The target is the iron-sulfur cluster assembly protein CyaY from Alphaproteobacteria: MTIDESGFETLAEQWLERLSRALEAASDDIDVELLGGVLTAELEDGRTFVLNKHAPLRQLWLSSPLSGASHFDHAEGSWRSTRGGRDLASTLVEDFARAGIVLDLER

The starting binder is a nanobody of 122 residues: QVQLQESGGGLVQAGGSLRLSCAASGSIFGIIAMGWYRQAPGKEREFVATILDDGNIYYADSVKGRFTISRDNAKNTVYLQMNSLKPEDTAVYYCAVDLFLGGRYSRFEEYWGQGTQVTVSS

Predicted structure:
Amino acid sequence: MTIDESGFETLAEQWLERLSRALEAASDDIDVELLGGVLTAELEDGRTFVLNKHAPLRQLWLSSPLSGASHFDHAEGSWRSTRGGRDLASTLVEDFARAGIVLDLER
Amino acid sequence: QVQLQESGGGLVQAGGSLRLSCAASGSIFGIIAMGWYRQAPGKEREFVATILDDGNIYYADSVKGRFTISRDNAKNTVYLQMNSLKPEDTAVYYCAVDLFLGGRYSRFEEYWGQGTQVTVSS
């Protein structure tokens, strides 16, 4: 285990806040809300992304209208898929691109 | 929309074993996690074990090596095999499932069983 519960809460909240700012910067047409550790992003056509904290497992859980449900744990500075493959940032960048939105998560 | 039926609790002496079952029925399409939590008198509910739809399994440190979670996908049933039981394992054990509900307002929902008592005598 690479992070404890306090570290998870800090990293997850920081990441959700960064994502919120990036989404607001990417488009005026996305309705973004971050409340209680749950980020929602509603596209102009009504499709909705949800990203929330799952504290018992120290994971972020993504509901994407394009790629479905995914789970991510934090290791080595990134949020990695529990299933392998695309990490959280890549999943969001690629999914929003399929929706016509350029999302910049680089820091 | 989801009904959970737990079974398998009871009284057992320290060192003994029990196997809990939880069958999910109803609107069960979209289950992404099935797991177990427990609550001892006067304590907060705590995580025990979960199995995700991708097959990954997680345990609380206090039960690793003693408890085994498994799932029968055909029956939508999750099991918790509890070995080497200790008095500290005495609690009401709750089954929990998490669903992803897709569509226009996609969301996660969480459902809980009514709980089954496990009592471990010293």
């Amino acid at each position: 285990m690479t992070i404890d519960e306090s570290g998870f809460e800090t990293l997850a909240e920081q990441w959700l806040e960064r994502l919120s700012r990036a989404l607001e910067a990417a488009s005026d047409d996305i309705d973004v809300e971050l409340l209680g550790g749950v980020l929602t992003a509603e596209l102009e056509d009504g499709r909705t992304f949800v990203l929330n904290k799952h504290a018992p497992l120290r994971q972020l859980w993504l509901s994407s209208p394009l790629s479905g449900a995914s789970h991510f744990d934090h290791a080595e500075g990134s949020w990695r898929s529990t299933r392998g493959g695309r990490d959280l940032a890549s999943t969001l960048v690629e999914d929003f691109a399929r929706a016509g939105i350029v999302l910049d998560l680089e820091r | 929309q989801v009904q959970l039926q737990e079974s398998g609790g009871g009284l057992v002496q320290a060192g003994g074993s029990l196997r809990l079952s939880c069958a999910a029925s109803g609107s069960i399409f979209g289950i992404i996690a099935m797991g177990w939590y427990r609550q001892a008198p006067g304590k907060e509910r705590e995580f025990v074990a979960t199995i995700l739809d991708d097959g990954n399994i997680y345990y609380a440190d206090s039960v690793k090596g003693r408890f085994t979670i498994s799932r029968d996908n055909a029956k939508n049933t999750v099991y918790l095999q509890m070995n080497s039981l200790k008095p500290e394992d005495t609690a009401v054990y709750y089954c929990a499932v998490d669903l992803f509900l897709g569509g226009r307002y996609s969301r996660f929902e969480e459902y809980w069983g009514q709980g089954t008592q496990v009592t471990v005598s010293s």

The site is a face of CyaY's β-sheet carrying Trp61, Ser63 and His71, bordered by helical Pro56 and Leu57 and by a loop bearing Thr82 and Arg83. The nanobody's framework meets the helix, CDR2 stretches from there to the loop, and CDR1 and CDR3 lie against the sheet. Residues are numbered sequentially along each chain, not by an antibody convention. Every structure and binding effect here is computed, and none has been measured. Each mutant is compared with its parent, the best design up to that point.

The first mutant is L52W, and the predicted verdict is strongly detrimental. The parent's Leu52, in CDR2, rests against the target's Trp61 and His71. The mutant cannot be placed reliably on the target, perhaps because an indole is too bulky to fit beside those rings.

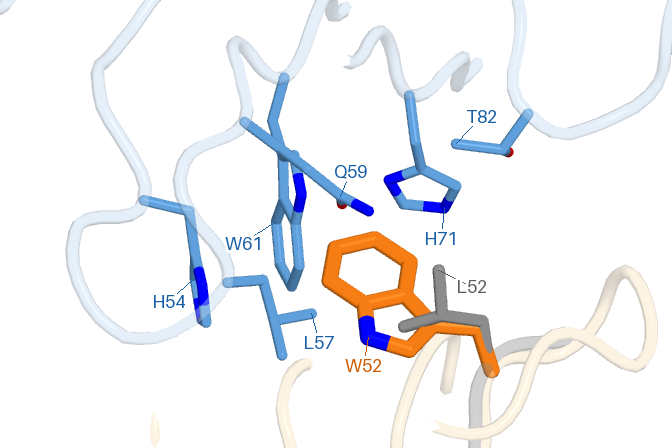
L52W overlaid on the parent's pose near Trp61 and His71, with the old side chain gray, the new one orange and target residues blue. Dashes in these pictures mark polar contacts in a single prediction; the text goes by what most predictions agree on, which may be fewer bonds.

For D54Q with Y58H, both in CDR2, the predicted outcome is a large loss. The binder's Asp54 hydrogen-bonds to the target's Thr82 and lies against Arg83, while its Tyr58 covers the target's Leu57 and hydrogen-bonds to Gln59. The pair removes a negative charge and shortens an aromatic side chain, but no dependable pose emerges and the two effects cannot be separated.

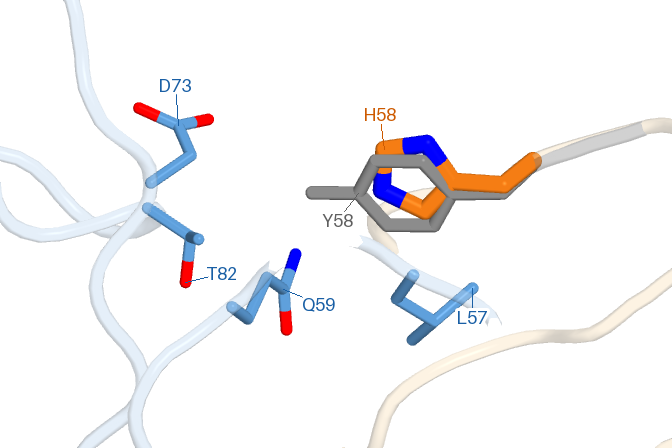
Y58H overlaid on the parent's pose, with the target's Leu57 and Gln59.

Swap in F100L and the nanobody is predicted to bind more strongly. In CDR3, Phe100 touches the target's Ser63 and Ala69, whereas leucine keeps only Ser63. Elsewhere, the binder's Ala33 now meets the target's Trp61 and its Phe108 meets the target's Val50, although its Ser106 gives up a hydrogen bond to the backbone of the target's Thr48. The benefit may therefore come from the neighbors settling differently. This mutant becomes the parent.

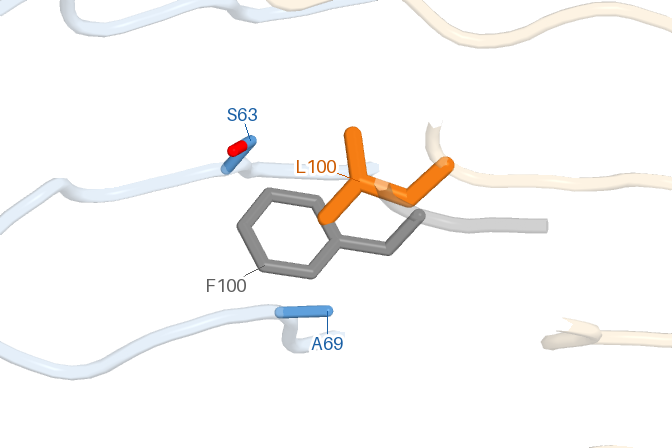
F100L beside the target's Ser63 and Ala69.

The D54L mutant is computed to be severely detrimental. In this parent, Asp54 adds a salt bridge with the target's Arg83 to its hydrogen bond with Thr82. Leucine is of similar size but can form neither, and the binding mode becomes uncertain, which suggests that polarity matters here.

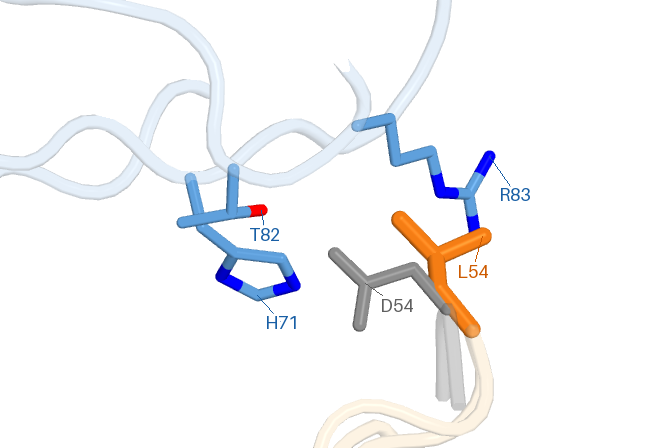
D54L overlaid on the parent's pose, with the target's His71, Thr82 and Arg83.

Against the parent, Y58L brings a large predicted loss, and its placement is unreliable. The binder's Tyr58 offers a broad ring to the target's Leu57 and a hydrogen bond to Gln59. Leucine remains hydrophobic but lacks the reach and the hydroxyl, so a greasy side chain alone seems insufficient.

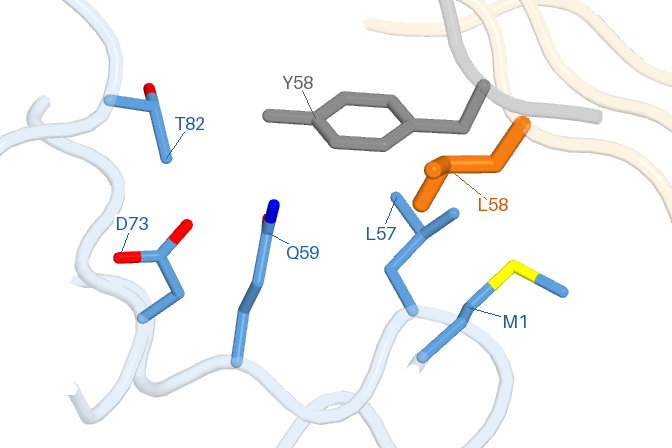
Y58L near the target's Leu57 and Gln59.

Introduce L52G and Y58T together and the expected result is a much weaker binder. The parent's Leu52 now spans the target's Leu57, Trp61 and His71, and its Tyr58 also covers Leu57. Shrinking both presumably strips away much of CDR2's hydrophobic surface, though there is no trustworthy pose to confirm it.

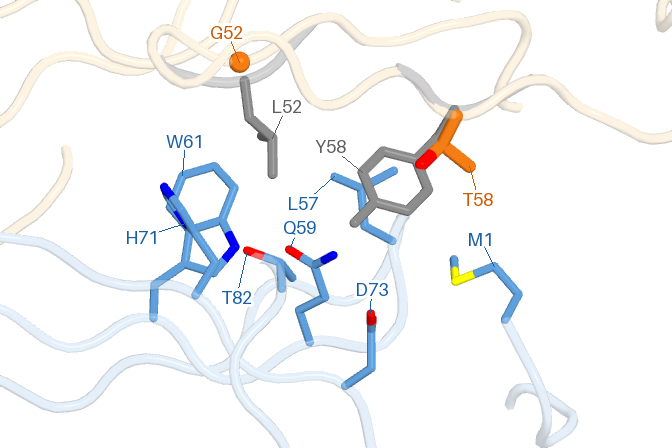
L52G and Y58T overlaid on the parent's pose, with the target's Leu57, Gln59, Trp61 and His71.

For A33V, the modelled verdict is heavily detrimental. Ala33, in CDR1, sets its methyl group against the target's Trp61. Valine adds just two carbons, yet the complex is no longer well defined. A likely reading is that this tight spot has no room for a branched side chain.

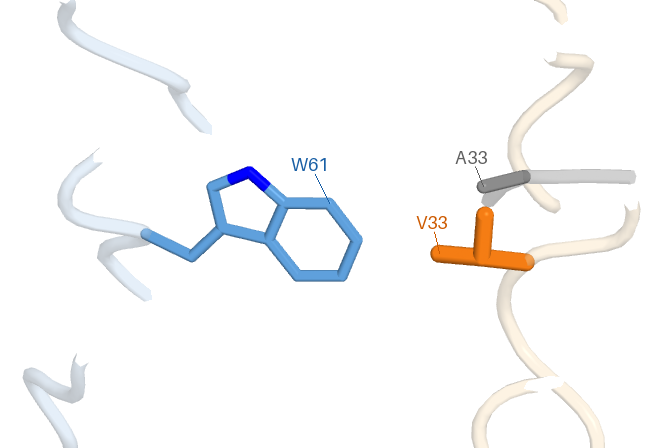
A33V next to the target's Trp61.

The predicted binding outcome for D54E is a loss. Glutamate keeps the aspartate's interactions with the target's Thr82 and Arg83, including the salt bridge, and also hydrogen-bonds to His71. Meanwhile, the binder's Asp53 loses its own hydrogen bond to that histidine. The longer acid may simply displace its neighbor while being costlier to hold still. A new contact need not be a net gain.

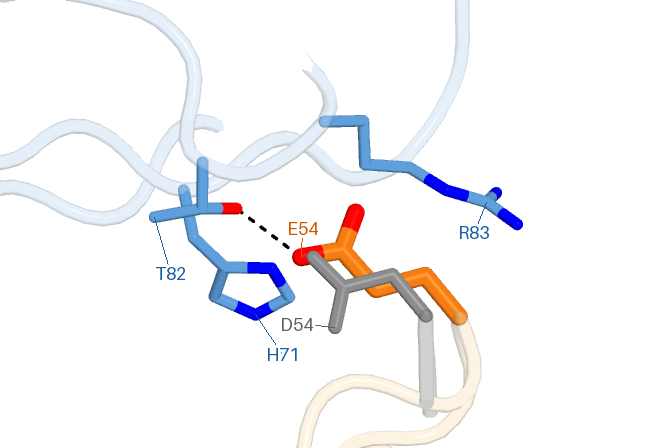
D54E among the target's His71, Thr82 and Arg83.

With S106Y in place, the nanobody is predicted to bind far more weakly. Ser106, in CDR3, only grazes the target's Val50 and Ser63, which might look like an opening for something larger. The mutant has no convincing pose, however, so the loop may run too close to the sheet to accommodate a ring.

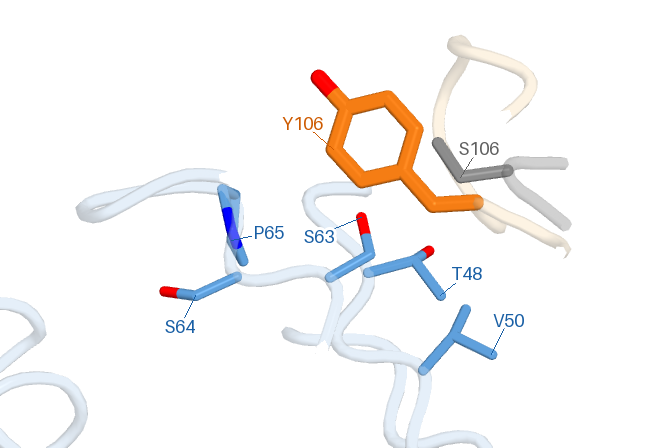
S106Y overlaid on the parent's pose, with the target's Thr48, Val50 and Ser63.

The mutant combining D98T and Y105R in CDR3 is computed to be beneficial. Thr98 lies against the target's Trp61, as Asp98 did. Tyr105 touched the target's Thr40, but Arg105 finds no lasting partner, and the binder's Asp54 loses its salt bridge to the target's Arg83. These contacts do not explain the gain. Removing a charge beside the tryptophan could help, as could adding a positive one near the target's Glu42, but neither mutation is tested alone. Both pass into the new parent.

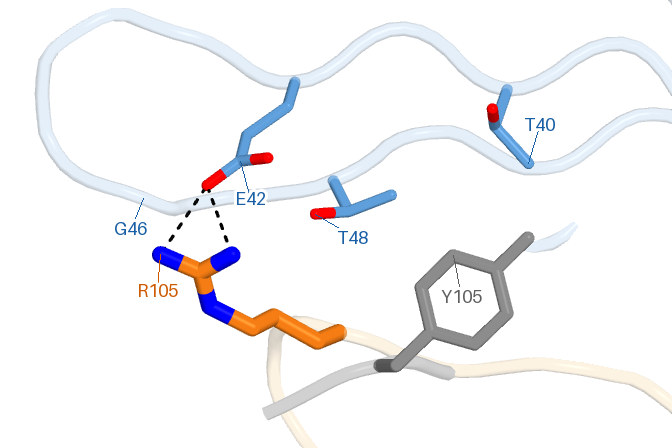
Y105R near the target's Thr40 and Glu42.

Relative to this parent, L52N with S106D gives a steep predicted loss and no settled binding mode. Asparagine puts a polar amide where the binder's Leu52 meets the target's Leu57, Trp61 and His71. Aspartate puts a charge where its Ser106 brushes the target's Thr48 and Val50. Either could be costly to bury.

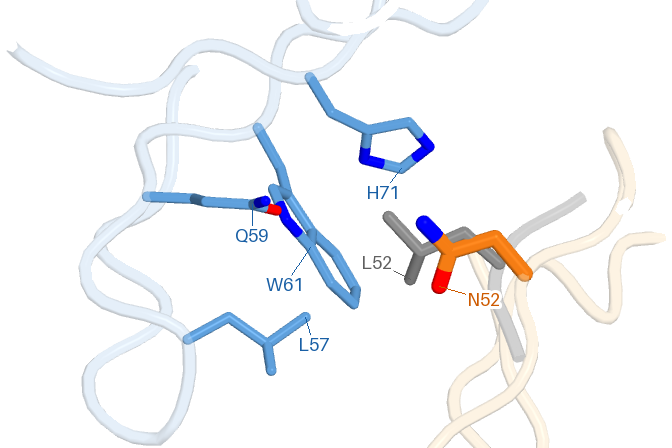
L52N overlaid on the parent's pose, with the target's Leu57, Trp61 and His71.

Put in N56R and the binder is expected to be much weaker. Asn56, in CDR2, hydrogen-bonds to the backbone of the target's Thr82. Arginine keeps that bond and also leans on the threonine, while the binder's Phe108 loses touch with the target's Leu62. These modest changes hardly account for the drop, though a positive charge near the target's Arg83 may be unwelcome.

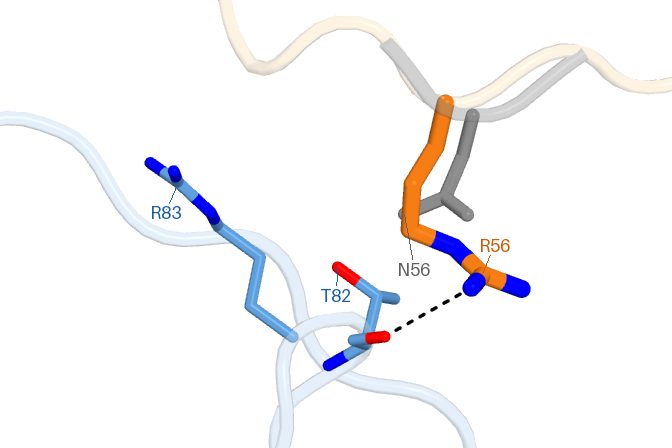
N56R beside the target's Thr82 and Arg83.

The R105K mutant is predicted to be inconsequential. Lysine forms a salt bridge with the target's Glu42, where the parent's arginine has no persistent contact. Exposed salt bridges often yield little because water competes for both partners, and the charge is the same either way. The parent keeps Arg105.

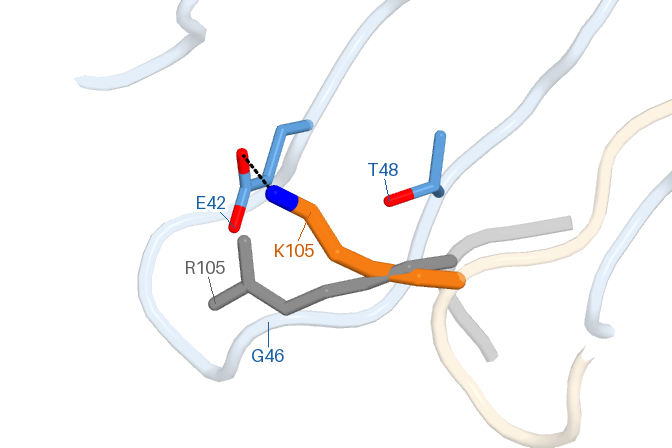
R105K near the target's Glu42.

For T50V, the computed binding outcome is a loss. The binder's Thr50, in CDR2, touches the target's Leu57, and so does the valine that replaces it. The contacts leave the result unexplained; perhaps the hydroxyl helps organize the nanobody itself.

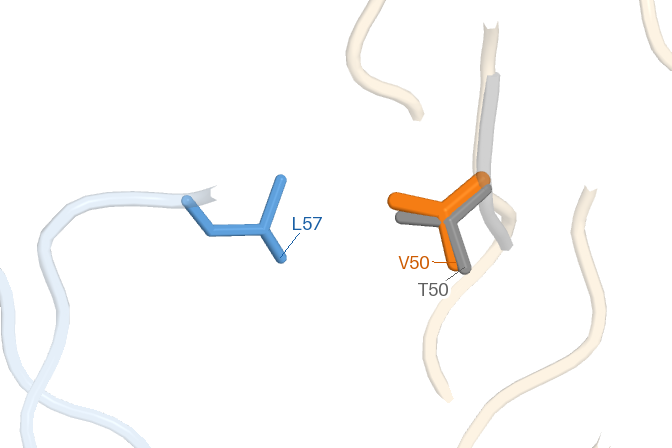
T50V against the target's Leu57.

Make the D53G mutation and predicted binding becomes far weaker. In this parent, CDR2's Asp53 hydrogen-bonds to the target's His71. Glycine holds no steady contact, and the neighboring Leu52 comes away from the target's Leu57. Losing the side chain probably both removes an anchor and loosens the loop.

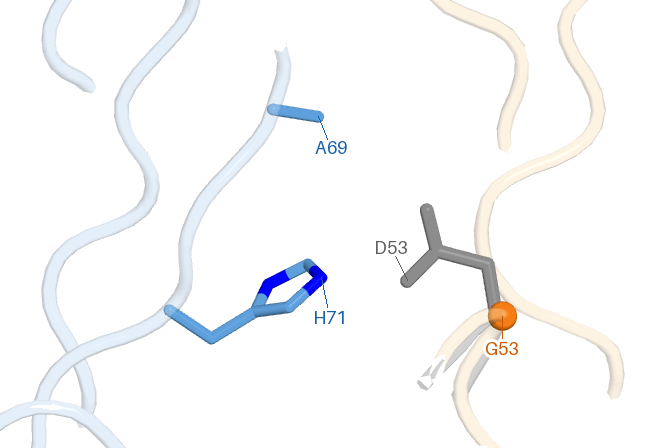
D53G near the target's Ala69 and His71.

The modelled verdict on D54F with N56K is strongly detrimental. The parent's Asp54 and Asn56 both hydrogen-bond to the target's Thr82, next to Arg83. The mutant cannot be positioned with confidence, which fits the single mutants in which position 54 turns hydrophobic or position 56 turns positive.

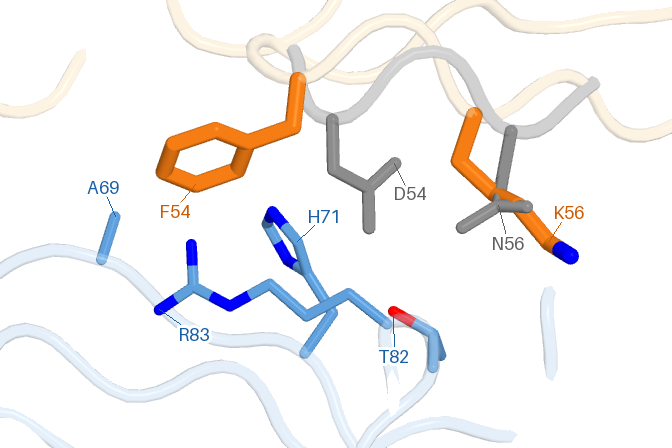
D54F and N56K overlaid on the parent's pose, with the target's Thr82 and Arg83.

Compared with the parent, L100Y is a predicted gain. Leucine touches only the target's Ser63, while tyrosine extends over Gly68 and Ala69 as well and hydrogen-bonds to the backbone of Ser64. Since phenylalanine fared worse than leucine here, the hydroxyl may be what makes a ring worthwhile.

Other contacts shift too. The binder's Arg104 gains a salt bridge and a hydrogen bond with the target's Asp45, and its Asp53 trades the target's His71 for a salt bridge with Arg83. Its Phe108 leaves the target's Val50 and Asn52. This mutant is the new parent.

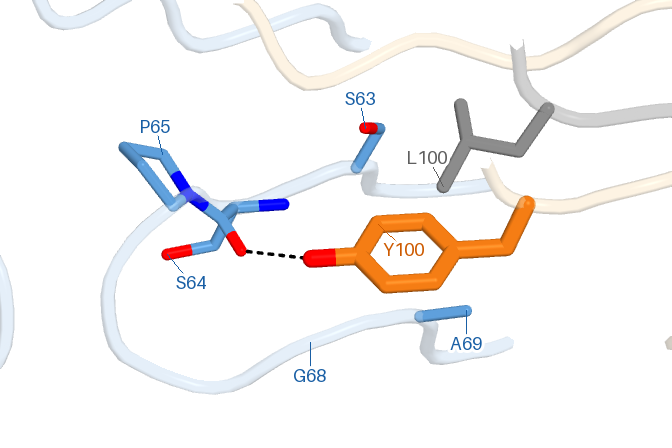
L100Y with the target's Ser63, Ser64, Gly68 and Ala69.

Swap in R105L and the nanobody is expected to bind more weakly. In the present parent, Arg105 does form a salt bridge with the target's Glu42. Leucine merely skims the target's Gly46 and Thr48, and the binder's Ala33 loses contact with the target's Trp61. Taken with the neutral lysine result, this suggests that positive charge is the useful property here.

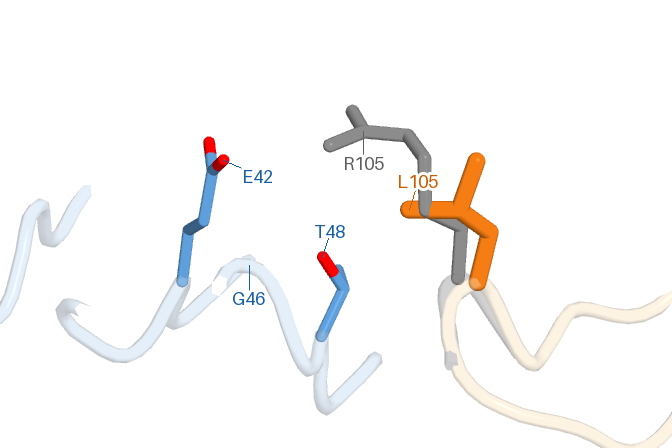
R105L near the target's Glu42, Gly46 and Thr48.

Pairing A33I with Y58L is computed to be severely detrimental, leaving the pose unresolved. Isoleucine adds bulk where the binder's Ala33 meets the target's Trp61, and leucine removes the tyrosine that engages the target's Leu57 and Gln59. Both changes echo the earlier single mutants at these positions.

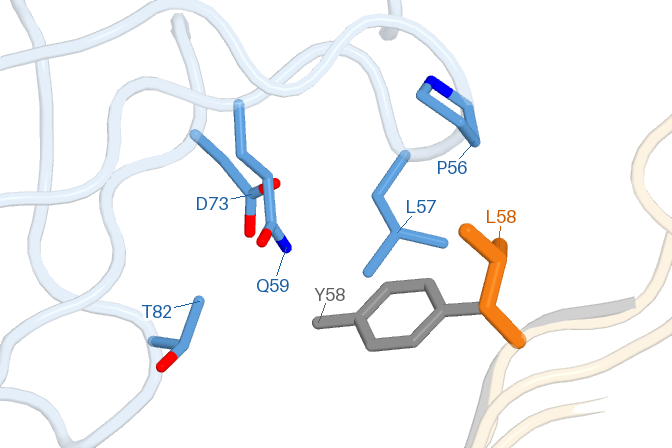
Y58L overlaid on the parent's pose, with the target's Leu57 and Gln59.

The best design overall carries D98T, F100Y and Y105R, all in CDR3. It has a confidently modelled interface and is predicted to bind far better than the starting nanobody: QVQLQESGGGLVQAGGSLRLSCAASGSIFGIIAMGWYRQAPGKEREFVATILDDGNIYYADSVKGRFTISRDNAKNTVYLQMNSLKPEDTAVYYCAVTLYLGGRRSRFEEYWGQGTQVTVSS

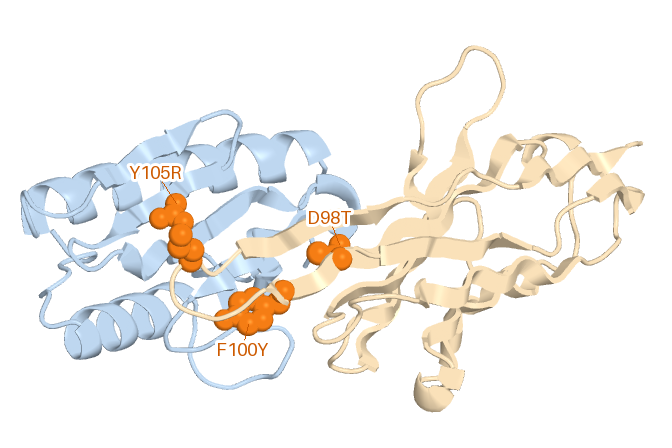
The final complex, with the target pale blue, the binder pale orange and side chains that differ from the start as orange spheres.

The predictions favor a binder that fits closely around the target's Trp61 and Leu57. The binder's Ile32, Ala33, Leu52, Thr98 and Phe108 surround the tryptophan, while Tyr37, Phe47, Thr50 and Tyr58 cover the Pro56–Leu57 patch. Of these, positions 32, 37, 47 and 108 remain untested. The preferred choices are a small residue at 33, a medium hydrophobic one at 52, threonine over valine at 50, and tyrosine at 58, where it also reaches the target's Gln59.

Toward the target's His71, Thr82 and Arg83, the models favor short polar side chains: aspartate at binder positions 53 and 54, and asparagine at 56. In CDR3 they favor tyrosine at 100 to reach the backbone of the target's Ser64, serine at 106 close to the sheet, and arginine or lysine at 105 facing the target's Glu42, alongside Arg104 paired with the target's Asp45. They argue against added bulk at 33, 52 or 106, against removing or lengthening the CDR2 acids, against arginine at 56, and against leucine in place of Tyr58 or Arg105.